Q: The target is a bacterial type II toxin-antitoxin system mRNA interferase toxin of the RelE/StbE family.

Target sequence: MRTIERSSTFKRDYKHTKANPQHRSDLDALVMKILAALVADQTLPASNRDHALSGQWTGNRECHIKPDLLLVYRKLDHNILRLVRLGSHSELFS

Starting minibinder: QGDKIYLFYFEVKSSKGEFTLFHIVKKDKNGNLDVAEVPPDADDEEAKKRAEELKKEVKKEVLSLQ

A: Every structure and outcome here is a computed prediction about the interface, not a laboratory measurement.

Q: What does T20→W, on the binder's second strand, do?

A: It is predicted to be harmful. The threonine rests against the target's D28 and hydrogen-bonds to it. With tryptophan the binder has no reliable placement, perhaps because so large a ring cannot reproduce that compact polar contact.

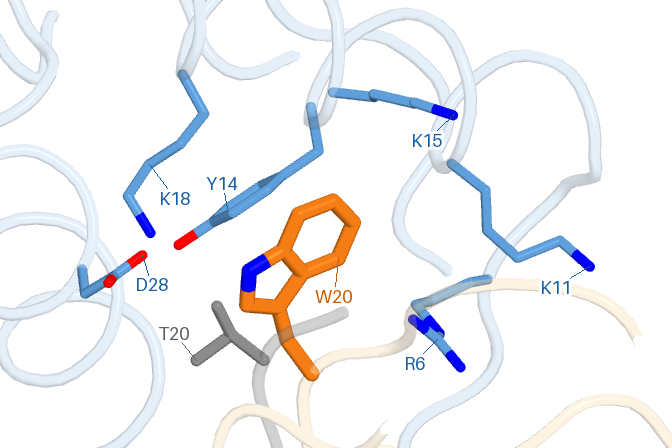
T20→W near target residues including Y14, K18 and D28, with the old side chain gray, the new one orange and the target's residues blue. Only one of the repeated predictions is pictured each time, with dashes for its possible hydrogen bonds; some don't hold up in repeat predictions, and the text doesn't count them.

Q: What about L7→F with Y9→H, on the first strand?

A: Computed binding goes down. L7 lies against the target's M32 and A36, and Y9 covers its D28, A29 and M32. The new rings may fit this helical surface less well, but their contacts are uncertain and neither edit can be singled out.

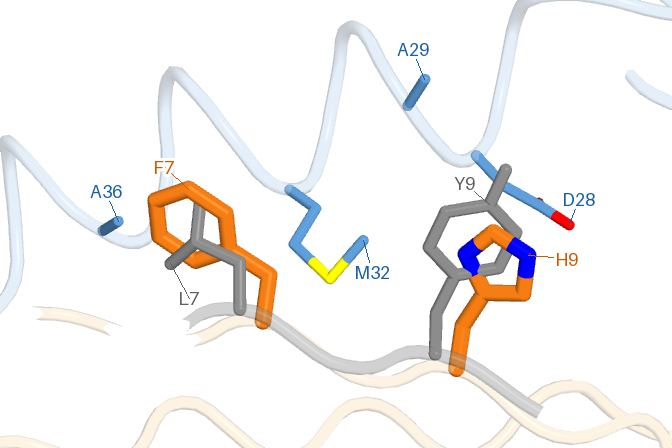
L7→F and Y9→H beside target D28, A29, M32 and A36.

Q: And T20→V with I24→H, both on the second strand?

A: The pair is predicted to destabilize the complex greatly, leaving no dependable binding geometry. Valine lacks the hydroxyl that bonds to target D28. Histidine brings polarity to where I24 nestles among the target's nonpolar M1, M32, L35, A36 and V39. Either could contribute.

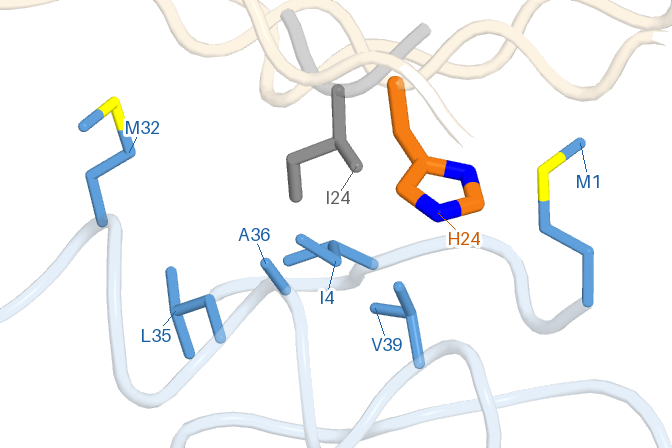
I24→H among target M1, M32, L35, A36 and V39.

Q: How does F22→W fare, on the same strand?

A: It is predicted to be harmful. F22 fits among the target's Y14, D28, V31, M32 and L35. The variant cannot be placed with confidence, which suggests that this site suits a single ring better than the bulkier indole.

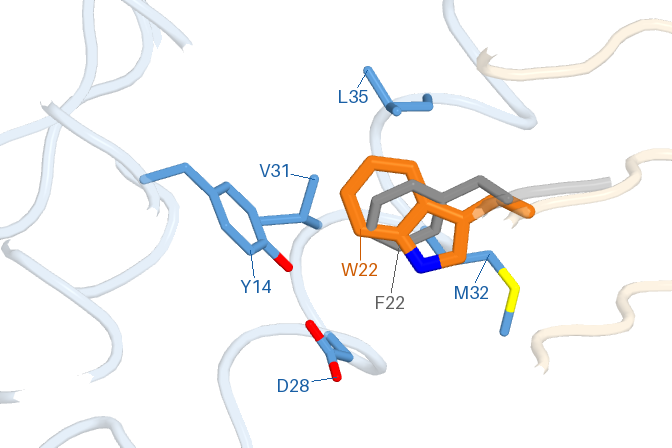
F22→W among target Y14, D28, V31, M32 and L35.

Q: What happens next door, with H23→L?

A: Computed binding goes up, and this variant becomes the baseline. Both histidine and leucine only graze target M32, and the binder's A36 loses its contact with target V39, so the contacts do not explain the gain.

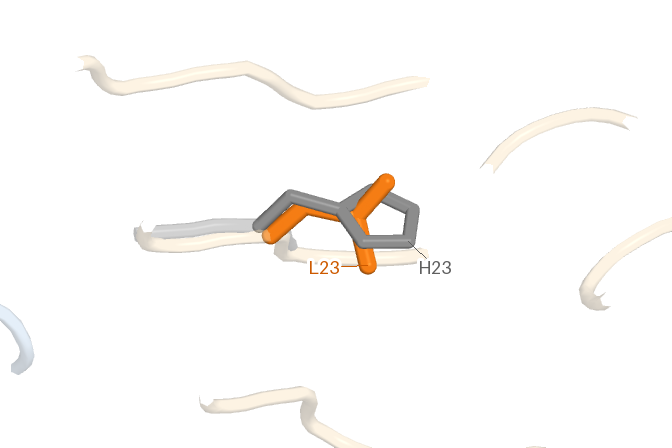
H23→L on the binder, with no target residue near enough to draw.

Q: What of I24→D together with E37→Q, on the third strand?

A: They are predicted to be very harmful, and the binder's position becomes uncertain. E37 only brushes target I4, whereas I24 sits in the hydrophobic patch. Burying aspartate's charge there is the likelier cause, though the pair does not isolate it.

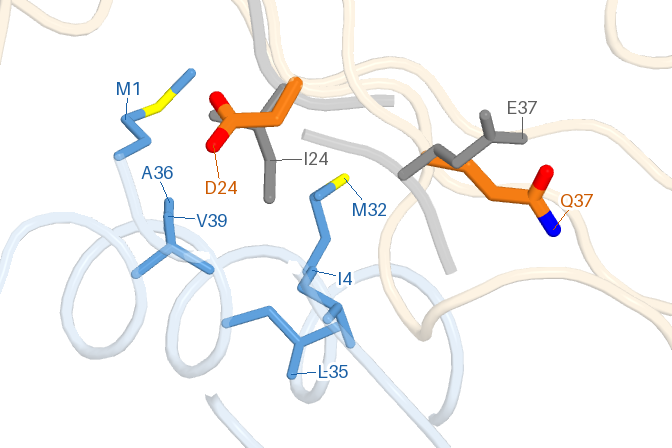
I24→D and E37→Q laid onto the earlier design's pose, near target M1, I4, M32, L35 and V39.

Q: And L7→Y with A36→L, on the first and third strands?

A: Computed binding drops sharply, with no trustworthy arrangement of the two chains. The binder's A36 tucks against target M1 and I4, where leucine may be crowded. Tyrosine adds bulk and a hydroxyl where L7 meets target M32 and A36. Their effects cannot be separated.

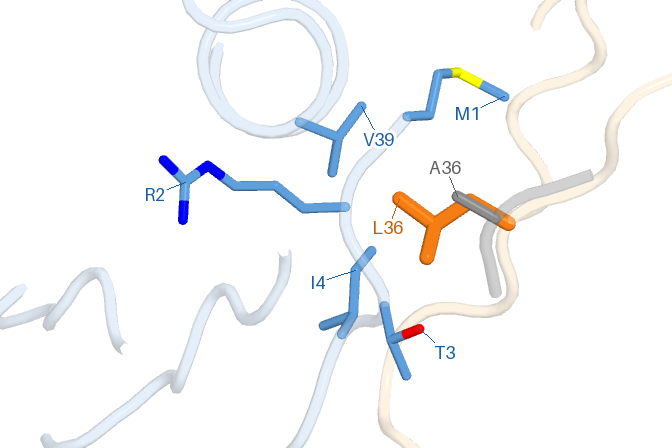
A36→L laid onto the earlier design's pose, beside target M1, I4 and V39.

Q: What does Y9→E do?

A: It is predicted to destabilize the complex severely. Tyrosine's packing on target D28, A29 and M32 gives way to a negative charge near D28, which probably repels it. The binder's L7 also loses target A36, and its F22 loses target V31 and L35.

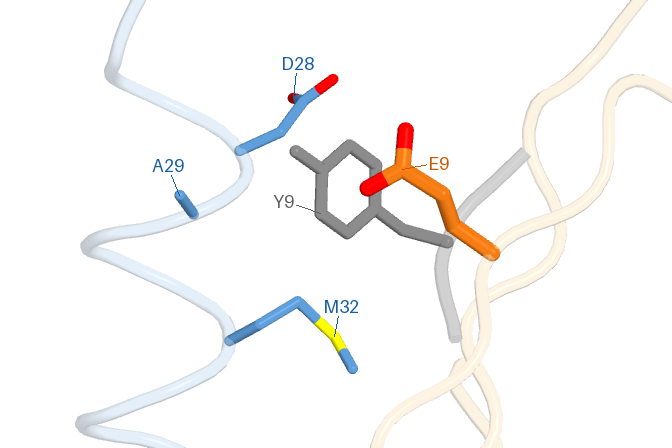
Y9→E beside target D28, A29 and M32.

Q: How about D41→L, in the loop after the third strand?

A: That is predicted to be very harmful. D41 forms salt bridges with the target's R6 and K11, which leucine cannot make. The variant finds no clear placement, suggesting that this charge pairing helps anchor the binder.

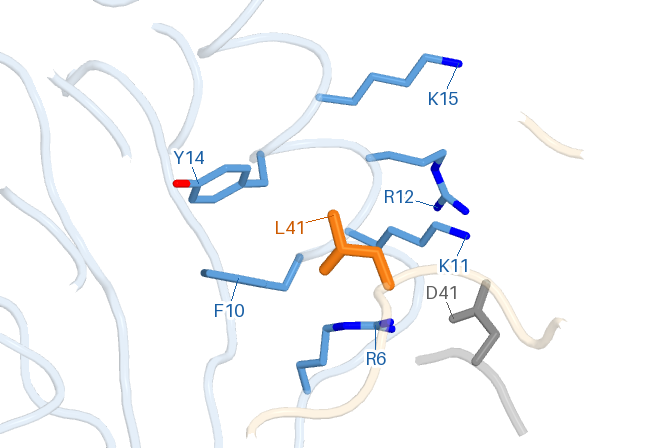
D41→L laid onto the earlier design's pose, near target R6, K11 and Y14.

Q: And E11→D, on the first strand?

A: It is predicted to be harmless but no gain, so the baseline keeps E11. The shorter acid retains both the salt bridge to target K18 and the closeness to the negative D28. The binder's A36 regains contact with target V39.

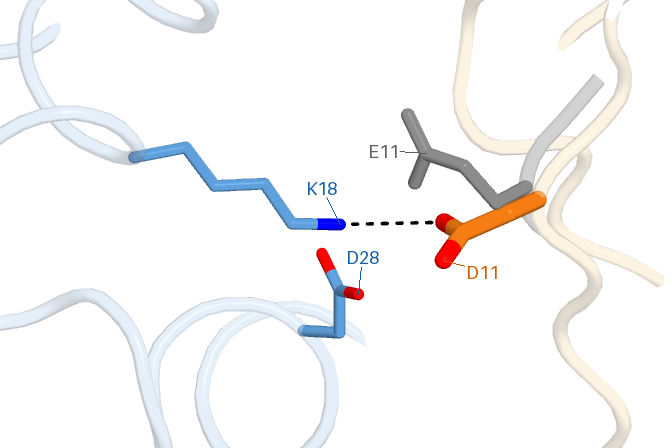
E11→D near target K18 and D28.

Q: What comes of I24→E alone?

A: Computed binding falls steeply, and the new contacts cannot be assigned. This edit isolates position 24, and it supports the inference that the nonpolar patch around target M32, L35 and V39 cannot repay the cost of stripping water from an acid.

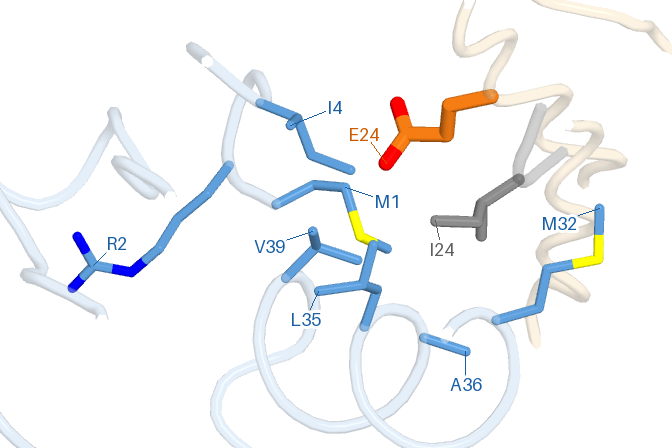
I24→E among target M1, M32, L35, A36 and V39.

Q: What about P39→L, in the binder's loop?

A: It is predicted to stabilize the complex and joins H23→L in the baseline. The backbone hydrogen bond to target R6 persists, and the binder's A36 meets target V39 again. Releasing proline's constraint may let the loop and adjoining strand settle better.

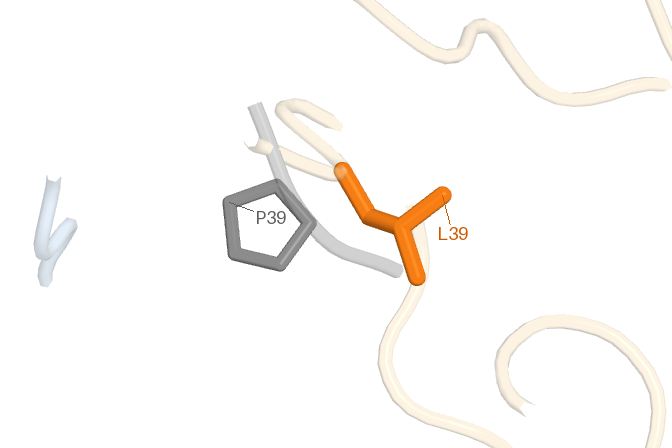
P39→L with the old binder laid onto the new pose and no target residue near enough to draw.

Q: And E37→P?

A: It is predicted to be very harmful, leaving the binding geometry unresolved. Losing glutamate's glancing contact with target I4 hardly explains that. More plausibly, proline's restricted backbone distorts the third strand.

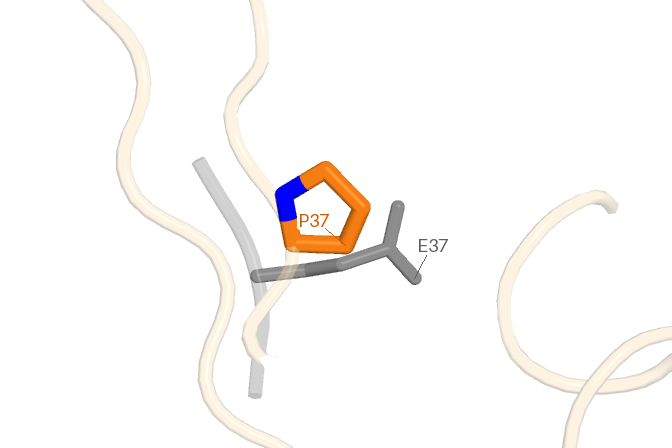
E37→P on the binder, with no target residue within drawing range.

Q: How do V38→T, in the loop, and K55→L, in the binder's helix, fare together?

A: They are predicted to be helpful, and both enter the baseline. Valine touches target I4 and R6, while threonine keeps only R6. Position 55 makes no lasting target contact before or after. The contacts leave the gain unexplained, and neither edit can take sole credit.

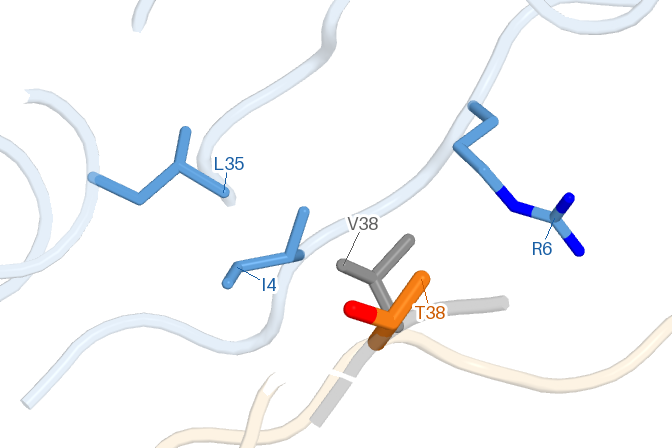
V38→T near target I4, R6 and L35.

Q: What does Y9→R do?

A: Computed binding goes down sharply, despite a new salt bridge to target D28. Arginine gives up target A29 and M32, the binder's T20 loses its hold on D28, and L7 loses target A36, although I24 gains target L35. The charge pair apparently cannot replace tyrosine's broad packing.

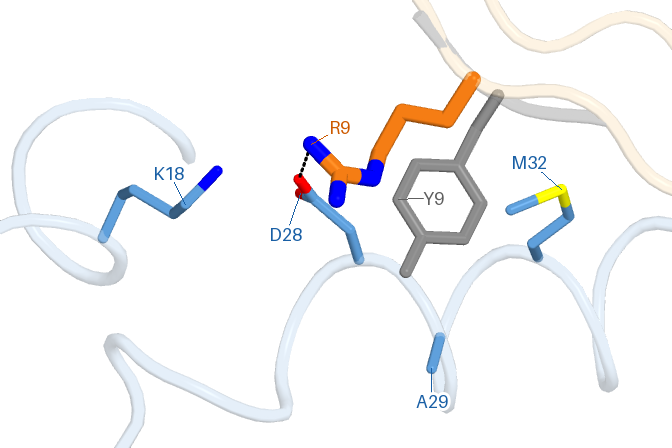
Y9→R near target K18, D28, A29 and M32.

Q: And Y9→A combined with E37→P?

A: This variant is predicted to destabilize the complex greatly. Alanine loses target A29, L7 loses target A36, and T20 loses its hydrogen bonds to target K18 and D28. In this baseline E37 pairs backbone to backbone with target I4. Proline keeps that bond and touches target T3, so any harm from it is not evident in its own contacts.

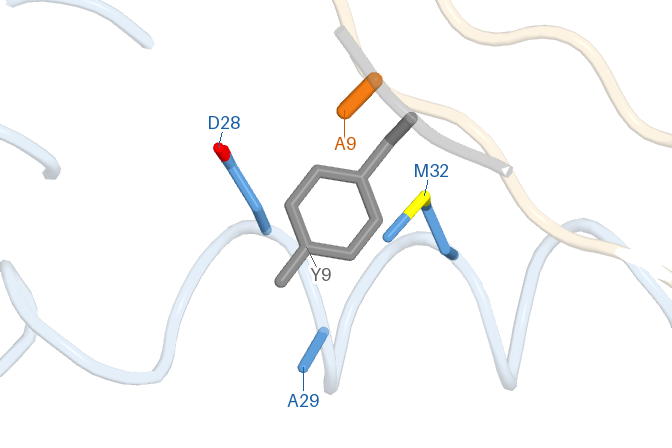
Y9→A beside target D28, A29 and M32.

Q: What about Y9→A by itself?

A: It is predicted to be harmful, though less so than the pair, implying that proline adds a cost. Alanine reaches only target M32, while L7 loses target A36 and T20 loses target D28. The tyrosine ring seems to support its neighbours' contacts as well as making its own.

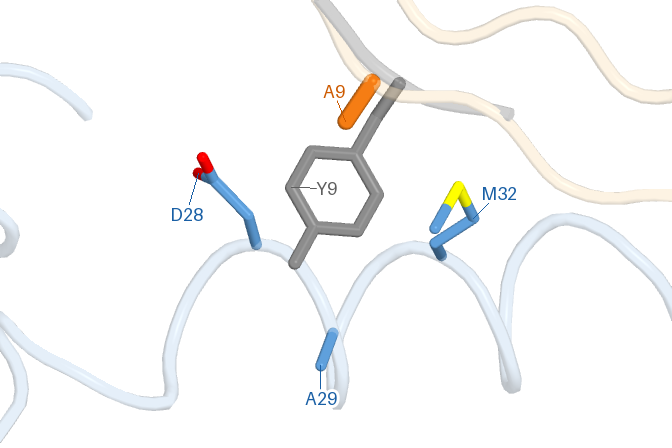
Y9→A as a single edit, beside target D28, A29 and M32.

Q: And F22→W with D41→E?

A: Computed binding drops a long way. Tryptophan trades target D28 for F10, while I24 trades target M32 for L35 and T20 loses its bond to target K18. Glutamate keeps the salt bridge to target K11 but not R6. F22→W alone is less harmful on the starting design, so both edits may contribute.

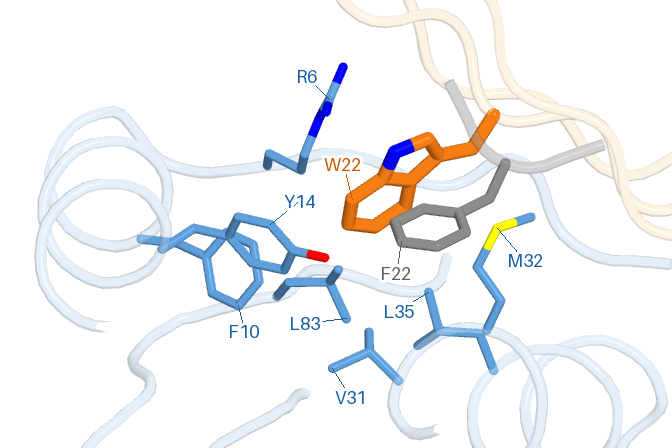
F22→W among target F10, Y14, V31, M32 and L35.

Q: Which design comes out best overall?

A: The one carrying H23→L, V38→T, P39→L and K55→L. Its computed binding is far better than the starting design's, and its interface is predicted with confidence.

Final sequence: QGDKIYLFYFEVKSSKGEFTLFLIVKKDKNGNLDVAETLPDADDEEAKKRAEELLKEVKKEVLSLQ

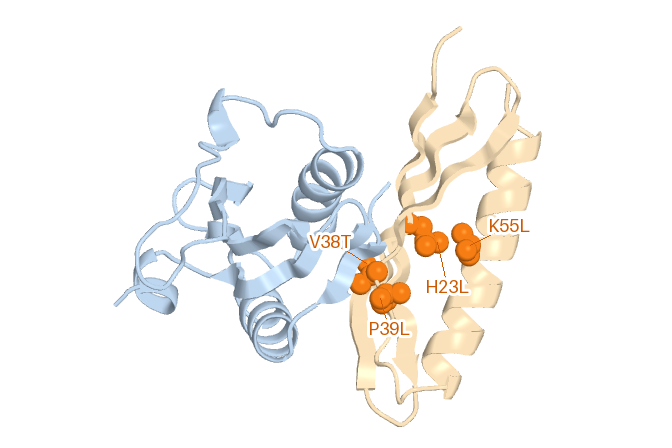
The whole final complex, with the target pale blue, the binder pale orange and the side chains that differ from the start as orange spheres.

Q: What does this target want from a binder?

A: The predictions favor a closely fitted, largely nonpolar strand face around the target's M32: leucine at binder position 7, tyrosine at 9, phenylalanine at 22 and isoleucine at 24, with a small alanine at 36 against target M1 and V39.

Around that core they favor polar partners. The binder's T20 hydrogen-bonds to target K18 and D28, either acid at 11 pairs with K18, and D41 bridges target R6 and K11. The backbones of E37 and L39 bond to target I4, and that of L39 also to R6. The predicted gains come from outside the core: leucine at 23 and 39, and T38 with L55 as a pair.

They disfavor an acid at 24, a charged or tiny side chain at 9, tryptophan at 20 or 22, proline at 37 and loss of the charge at 41.